# Antibody mutations against a cystatin domain-containing protein

A histidine in a glycine-rich loop is the landmark of this site on the target, a cystatin domain-containing protein. The starting antibody Fv meets that loop with its heavy chain, and also reaches a strand bearing a tyrosine, isoleucines and an arginine.

Target sequence: MSNQTAESPVATSLGGWSPYHSLTPNDKKVFEEALKGHLGVKYTPQSVSTQVVAGKNYRFKCTASIPPADVIWEAIVEIYAPLQGLPYITGIIRI

Starting design: VH: EVQLVQSGAEVKKPGESLRISCKGSGYDFTRFYITWVRQMPGKGLEWMGRILPGHSVTNYSPSFQGHVTISADKSISTAYLQWSSLKASDTAMYYCARLDFVLLQSFDYWGQGTLVTVSS VL: DIQMTQSPSSLSASVGDRVTITCRASQSIYIDLNWYQQKPGKAPKLLIYAASILESGVPSRFSGSGSGTDFTLTISSLQPEDFATYYCQQAYDFDIATFGQGTKVEIK

Computed backbone of the complex, before any changes:
Amino acid sequence: MSNQTAESPVATSLGGWSPYHSLTPNDKKVFEEALKGHLGVKYTPQSVSTQVVAGKNYRFKCTASIPPADVIWEAIVEIYAPLQGLPYITGIIRI
Amino acid sequence: EVQLVQSGAEVKKPGESLRISCKGSGYDFTRFYITWVRQMPGKGLEWMGRILPGHSVTNYSPSFQGHVTISADKSISTAYLQWSSLKASDTAMYYCARLDFVLLQSFDYWGQGTLVTVSS
Amino acid sequence: DIQMTQSPSSLSASVGDRVTITCRASQSIYIDLNWYQQKPGKAPKLLIYAASILESGVPSRFSGSGSGTDFTLTISSLQPEDFATYYCQQAYDFDIATFGQGTKVEIK
């Protein structure tokens, strides 16, 4: 069998973190589900990096705000989407 | 309406086991961390640890790691704080509180407290 | 651990006084600080989050300020119902919360 190059998209994304990229529709659904029911700070995702595990890890680069106050900052919202069950927030890191 | 209702006061002897409860209602219990806070008589608030009931993910304060167990039964929307062997120094008020990390990790709803008295 | 140090530990004041309570973090926590009020025999109540934003239903005589390591809670004109213990809490560390030791506000 020909030896595969190190740049196979599937092989490159397994266990490693992807480059930050624009949200796919699925990425948006994961984010919305993980934040569902929470009020207060509005996190607006700008980009996302993902890691395939048993499930999927996400790092969303977000702008954060507290409407109507004019307070704006940046944060990484970390979310885990298990193979079974709903996605949930595992960390929030101010940047 | 969000409510956290805790089990009633307990009077125990050193060496006994105990499990106290915190029942959440009026929201999706599985989506919010439930936190336990100790307040010793005349003292301040001490964060003990928390659980995310939907996934049984726990974090403990180093001061309480190995001393207490935090668990949940999501089918009845209830979190638990448990000791296998109480000490007199466990005499305190214990609160459960809901963590809302989109309110900058604030505790927006609190249970009424459970007084635990451990004396010989 | 991020340590939170409140000052003073207690104070005596009269109705109508301006009261100032300080909270210092052992490292920068930006604006990630919350304030709670606790009356005897009652659970704590959230007053202020994000250092300065009043929780719904909190009277406007309460205000919060500060960023980085130094934070202040101010009661502009103390009322009888404000005699309580006040706690700050850092909200910067996602994994572990830390409370200040509390400031008891007593009637003079």

All structures and effects on binding here are computed, not measured, and may be mistaken. Antibody residues are labelled heavy or light and numbered sequentially along each chain. Each design is built on and compared with the current lead, initially the starting design.

## Heavy L103M/light I53V

Heavy L103 in CDR-H3 rests against target L39 and G40, and light I53 in CDR-L2 against target I66. Mutating both leaves predicted stability about the same, and neither change is kept. The methionine only grazes its partners, while the valine still reaches target I66, suggesting that a shorter hydrophobic side chain suffices there.

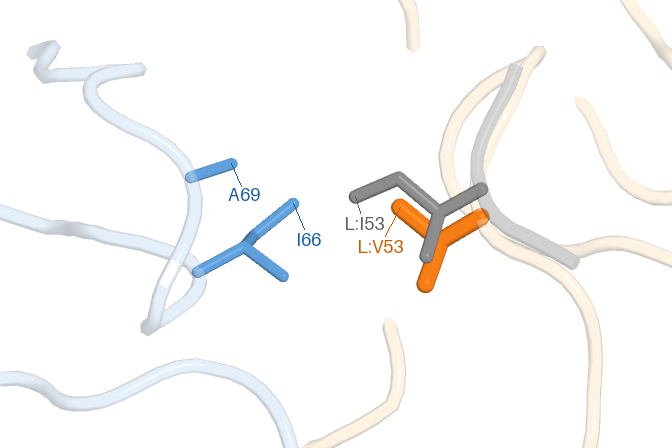
Light I53V beside target I66 and A69, with the old side chain gray, the new one orange and target residues blue. The close-ups each come from a single predicted structure, whose polar contacts are dashed; some don't hold up in repeat predictions, and the text doesn't count them.

## Heavy L104I

Heavy L104 in CDR-H3 contacts the hydrophobic target residues V41 and W73. Isoleucine is predicted to make little difference, so leucine stays. The same contacts persist, and this patch seems to accept either branching pattern.

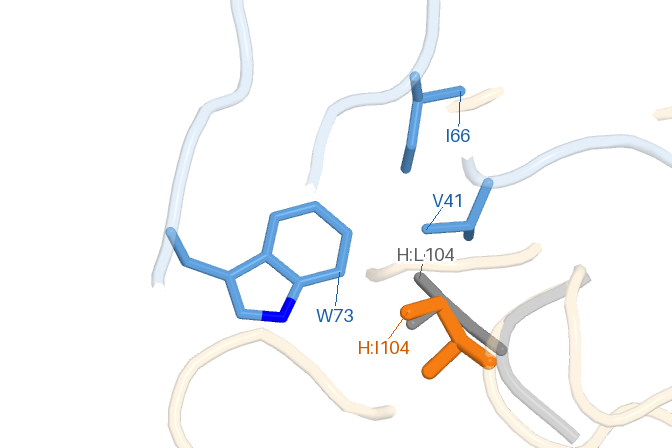
Heavy L104I with target V41, I66 and W73.

## Heavy L103M

Heavy L103, lying against target L39 and G40, now becomes methionine on its own. The modelled complex is about as stable as before, and the current lead stands. Contact with both residues becomes faint, which suggests that leucine's closer fit contributes little.

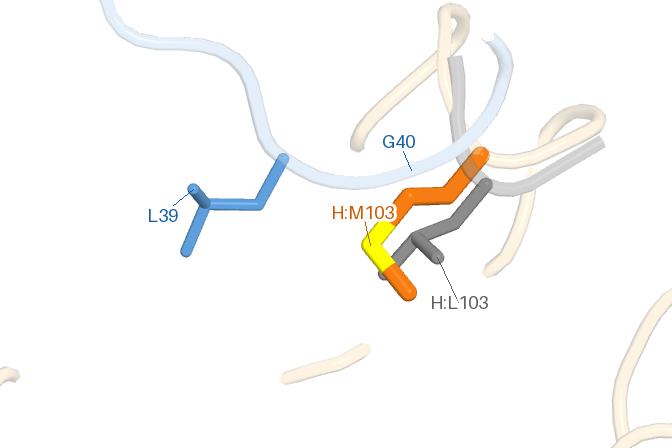
Heavy L103M with target L39 and G40.

## Heavy H55V

In CDR-H2, heavy H55 hydrogen-bonds to the backbone of target L86 and leans on target Y88. Valine is predicted to be roughly neutral and is not adopted. It loses the hydrogen bond but still meets the tyrosine, so a compact nonpolar side chain can apparently substitute.

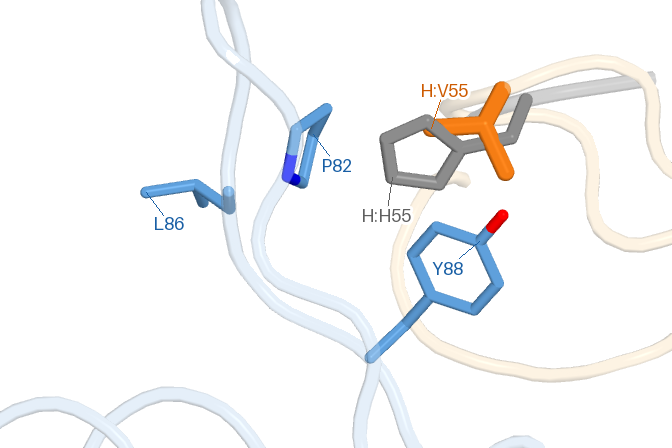
Heavy H55V with target P82, L86 and Y88.

## Heavy H55F

The same histidine, in contact with target L86 and Y88, becomes phenylalanine. This is predicted to destabilize the complex, and histidine stays. The new ring touches target Y88 without the hydrogen bond, and heavy R31 loses contact with target K36. Since valine also lacks that bond, the ring's bulk is the likelier cause.

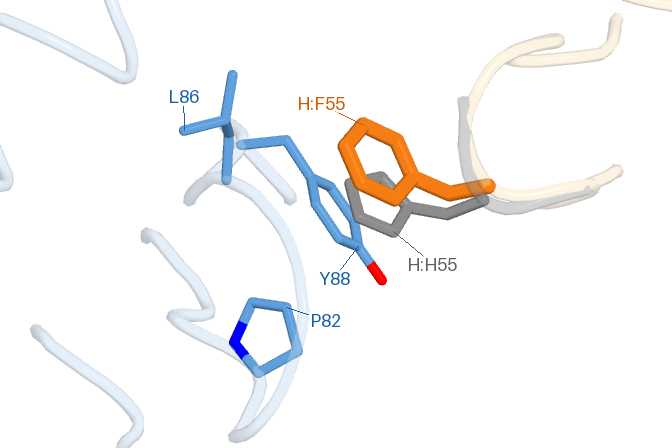
Heavy H55F with target P82, L86 and Y88.

## Heavy Y33R/light Y49W

Heavy Y33 in CDR-H1 only brushes target I89, and light Y49 in the framework is similarly loose against target I66. Together, the mutations are predicted to stabilize the complex, and this design becomes the current lead.

The arginine hydrogen-bonds to the backbone of target I89, while the tryptophan lies against target G40 and I66. A long donor plausibly suits the strand's backbone, and a broader ring the nonpolar loop surface. Neither mutation is tested alone, so they share the credit.

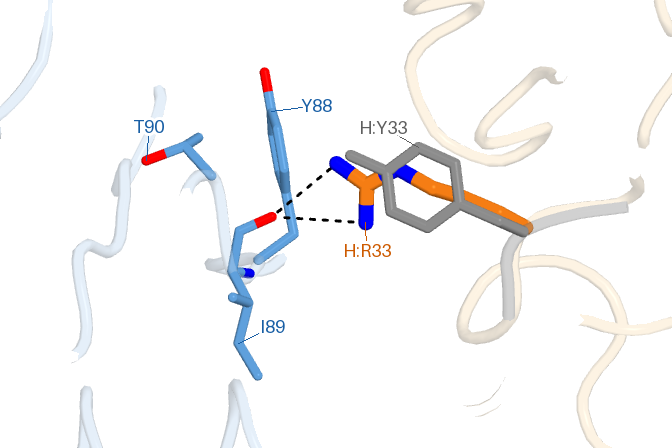
Heavy Y33R with target Y88, I89 and T90.

## Heavy F32T

Heavy F32 in CDR-H1 covers target G37 and H38. With threonine the complex is predicted to be less stable, so the mutation is dropped. The small side chain makes no lasting target contact, and heavy R31 loses its backbone hydrogen bond to target H38. The ring probably helps seat CDR-H1 against the loop.

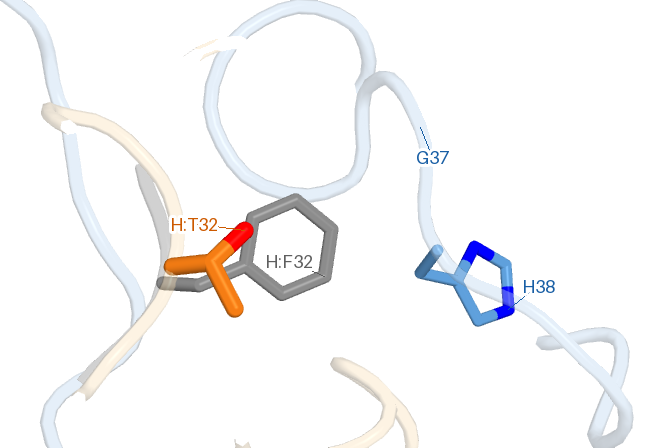
Heavy F32T with target G37 and H38.

## Heavy L103I

In the current lead, heavy L103 only skims target L39 and G40. Isoleucine brings no appreciable change in predicted stability and is not kept. Its contact is just as faint, so moving the branch seems to offer the loop nothing new.

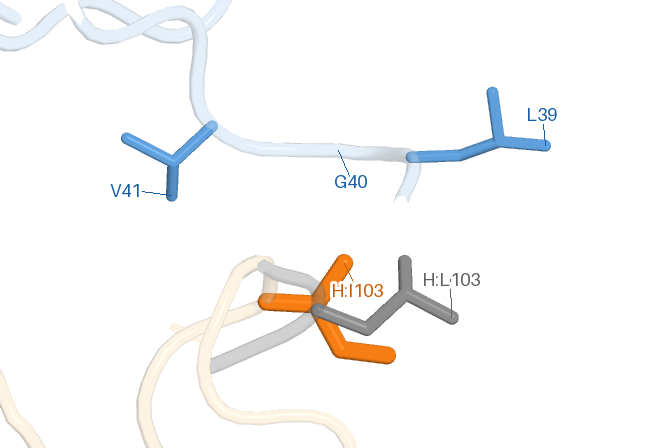
Heavy L103I with target L39, G40 and V41.

## Heavy H55R

Heavy H55 now sits among target P82, G85 and Y88, still bonded to the backbone of target L86. Arginine is predicted to destabilize the complex greatly and is discarded. No reliable binding arrangement emerges, so its contacts are unknown. Taken with valine and phenylalanine, the result suggests limited room, with charge a possible added cost.

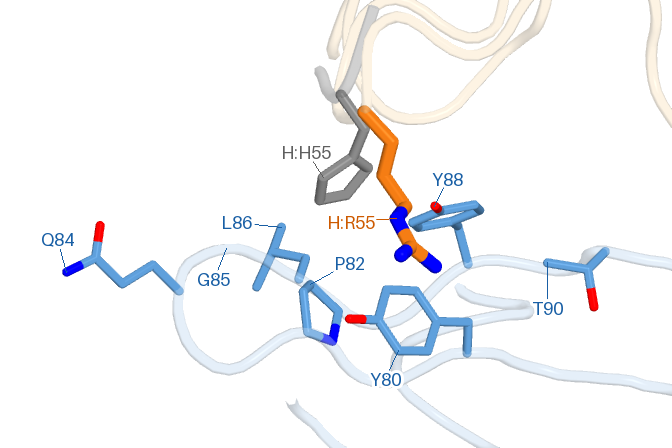
Heavy H55R laid onto the earlier design's pose, with target Y80, P82, Q84, G85, L86, Y88 and T90.

## Heavy L52E

Heavy L52 in CDR-H2 presses against target Y88. A large destabilization is predicted for glutamate, and the current lead stands. The variant cannot be placed on the target with confidence. Burying a charge beside the aromatic ring may be costly, as may losing leucine's shape.

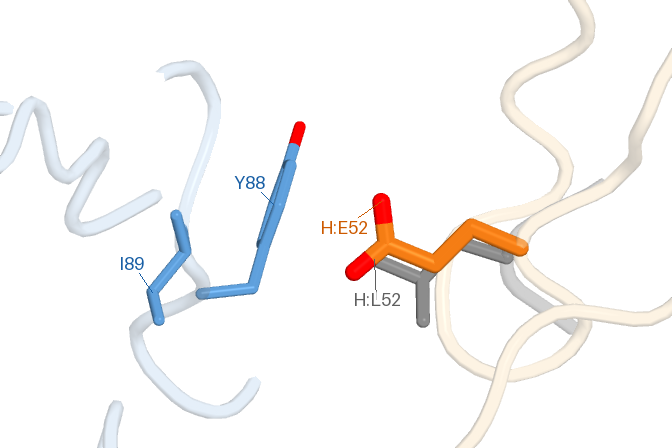
Heavy L52E with target Y88 and I89.

## Heavy L52I

Here heavy L52, the partner of target Y88, becomes its isomer isoleucine. This too is predicted to destabilize the complex severely, and leucine remains. Again there is no dependable structure to inspect. Hydrophobicity alone appears insufficient, and both substitutions point to a need for leucine's particular shape.

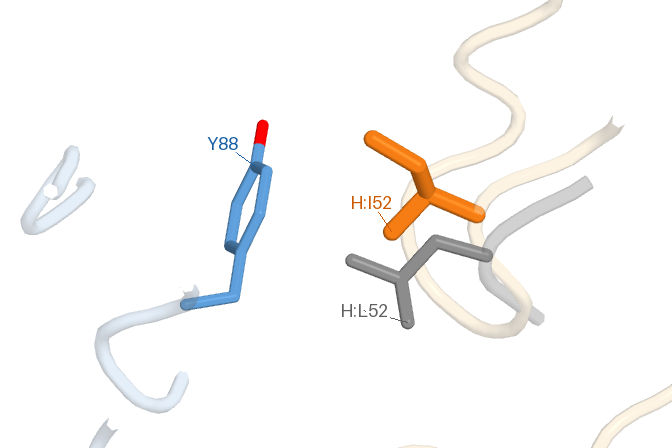
Heavy L52I with target Y88.

## Light I31L

Light I31 in CDR-L1 has only glancing contact with target I66, V71 and R94. Leucine is predicted to destabilize the complex and is set aside. It still grazes target V71 and R94, though no longer I66. So small a change in contacts does not explain the result.

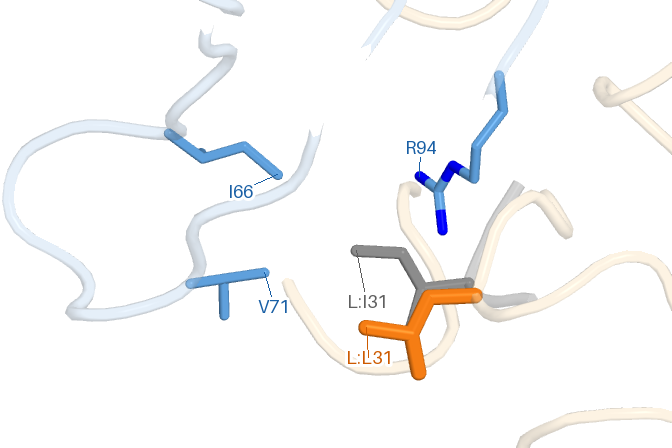
Light I31L with target I66, V71 and R94.

## Heavy D100L

Heavy D100 in CDR-H3 hydrogen-bonds to target H38, the landmark histidine. The prediction for leucine is a far less stable complex, so aspartate is retained. The variant's placement is uncertain, but a leucine side chain cannot form that bond. The histidine probably needs a polar partner, and aspartate may also help shape CDR-H3.

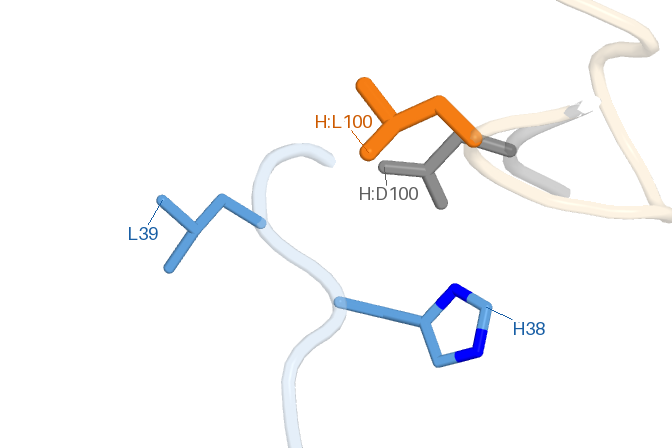
Heavy D100L laid onto the earlier design's pose, with target H38 and L39.

## Heavy V102T/light D32N

Heavy V102 in CDR-H3 lies along target H38 through V41, with a backbone-to-backbone hydrogen bond to V41. Light D32 in CDR-L1 forms a salt bridge with target R94. The paired mutations leave predicted stability essentially unchanged and are not carried forward.

Threonine keeps the backbone pairing, adds hydrogen bonds to the backbone of target L39 and G40, and touches target Y43. Asparagine gives up the salt bridge, light Y92 loses target R94, and heavy R31 loses its backbone bond to target H38. Gains and losses may cancel, though neither mutation is isolated.

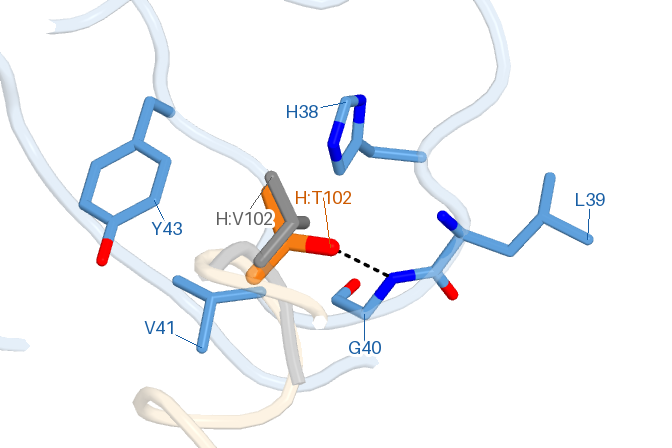
Heavy V102T with target H38, L39, G40, V41 and Y43.

## Light Y30E

The ring of light Y30 in CDR-L1 rests on target R94. Glutamate is predicted to destabilize the complex strongly, and tyrosine stays. The loss comes despite a new salt bridge to target R94 and closer contact from light I31. Light Y92 no longer meets that arginine, so aromatic packing may matter more than another negative charge where light D32 already supplies one.

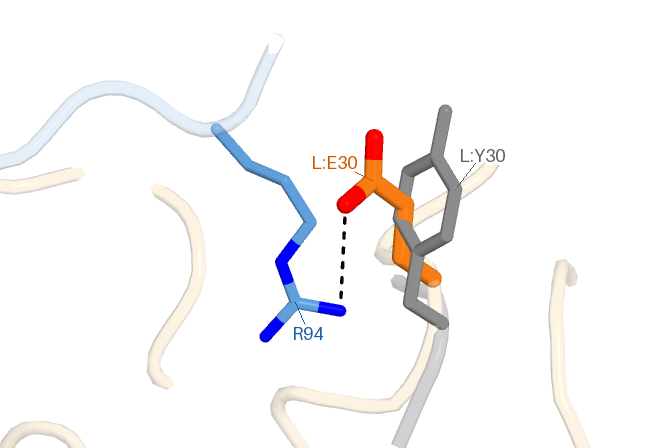
Light Y30E with target R94.

## Heavy L103M with heavy R33 and light W49

Heavy L103, in marginal contact with target L39 and G40, again becomes methionine. In this background the mutation is predicted to stabilize the complex, and it joins the current lead.

Methionine itself still only skims the loop. Elsewhere, light F94 and D95 gain contact with target T5, while heavy V102 loses target L39. Because the same mutation is neutral in the starting design, the benefit is probably indirect and dependent on context; the local contacts do not account for it.

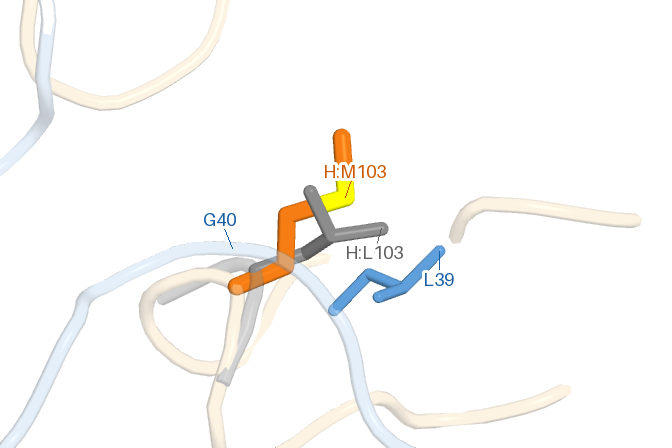
Heavy L103M with target L39 and G40.

## Heavy F101P

Heavy F101 in CDR-H3 contacts target I89 in the current lead. Proline is predicted to stabilize the complex, making this design the new current lead. It sits against target H38 instead, and the light chain's contacts with target T5 and A6 disappear. Proline restricts the backbone, and may hold CDR-H3 in a shape that presents heavy D100 and V102 to the target loop.

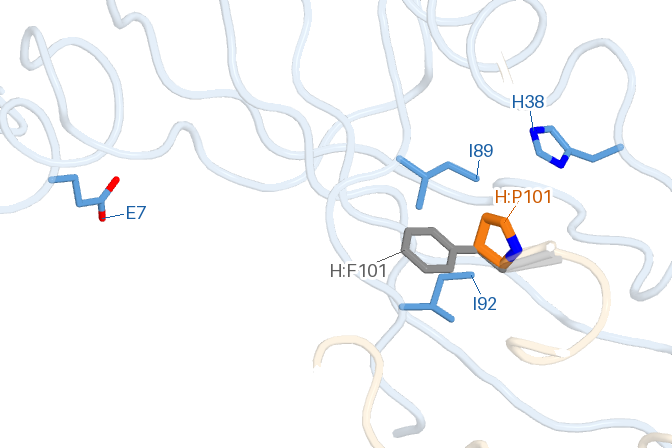
Heavy F101P with target E7, H38, I89 and I92.

## Light I53V

Light I53, still against target I66, is shortened to valine with no accompanying mutation. Predicted stability hardly moves, so isoleucine stays. Valine preserves the contact, suggesting that the extra carbon matters little.

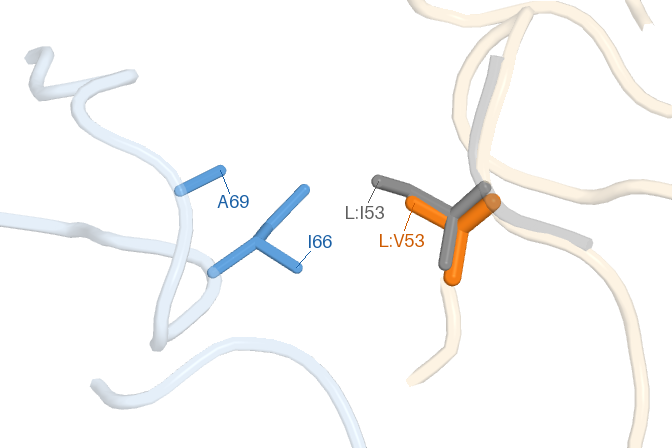
Light I53V with target I66 and A69.

## Heavy Y33R/F101P/L103M and light Y49W

The best design overall carries these mutations, and its complex is predicted to be far more stable than the starting one, with a confidently modelled interface.

Final design: VH: EVQLVQSGAEVKKPGESLRISCKGSGYDFTRFRITWVRQMPGKGLEWMGRILPGHSVTNYSPSFQGHVTISADKSISTAYLQWSSLKASDTAMYYCARLDPVMLQSFDYWGQGTLVTVSS VL: DIQMTQSPSSLSASVGDRVTITCRASQSIYIDLNWYQQKPGKAPKLLIWAASILESGVPSRFSGSGSGTDFTLTISSLQPEDFATYYCQQAYDFDIATFGQGTKVEIK

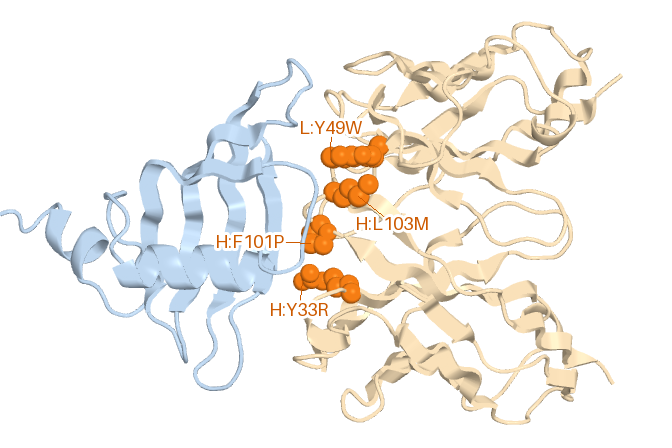
The whole final complex, with the target pale blue, the antibody pale orange and side chains that differ from the start as orange spheres.

## What this target wants

Around target H38, the predictions favor an aromatic ring at heavy 32, a hydrogen-bonding aspartate at heavy 100 and proline at heavy 101, with the backbone of heavy 102 paired to target V41. Heavy 103 and 104 tolerate the hydrophobic swaps tried, and methionine at heavy 103 helps only in the later background.

Along the strand, they favor leucine at heavy 52 and a compact residue, histidine or valine, at heavy 55 beside target Y88. Light F94 covers target I89 through I92, while light Y30, Y92 and D32 give target R94 aromatic neighbors and a salt bridge. Heavy R33, reaching the backbone of target I89, and light W49, covering target G40, V41 and I66, are favored as a pair.

The predictions argue against bulky residues at heavy 55, a small one at heavy 32, a nonpolar one at heavy 100, and acids at heavy 52 or light 30. Even exchanging leucine and isoleucine is predicted to weaken the complex at light 31, and greatly so at heavy 52.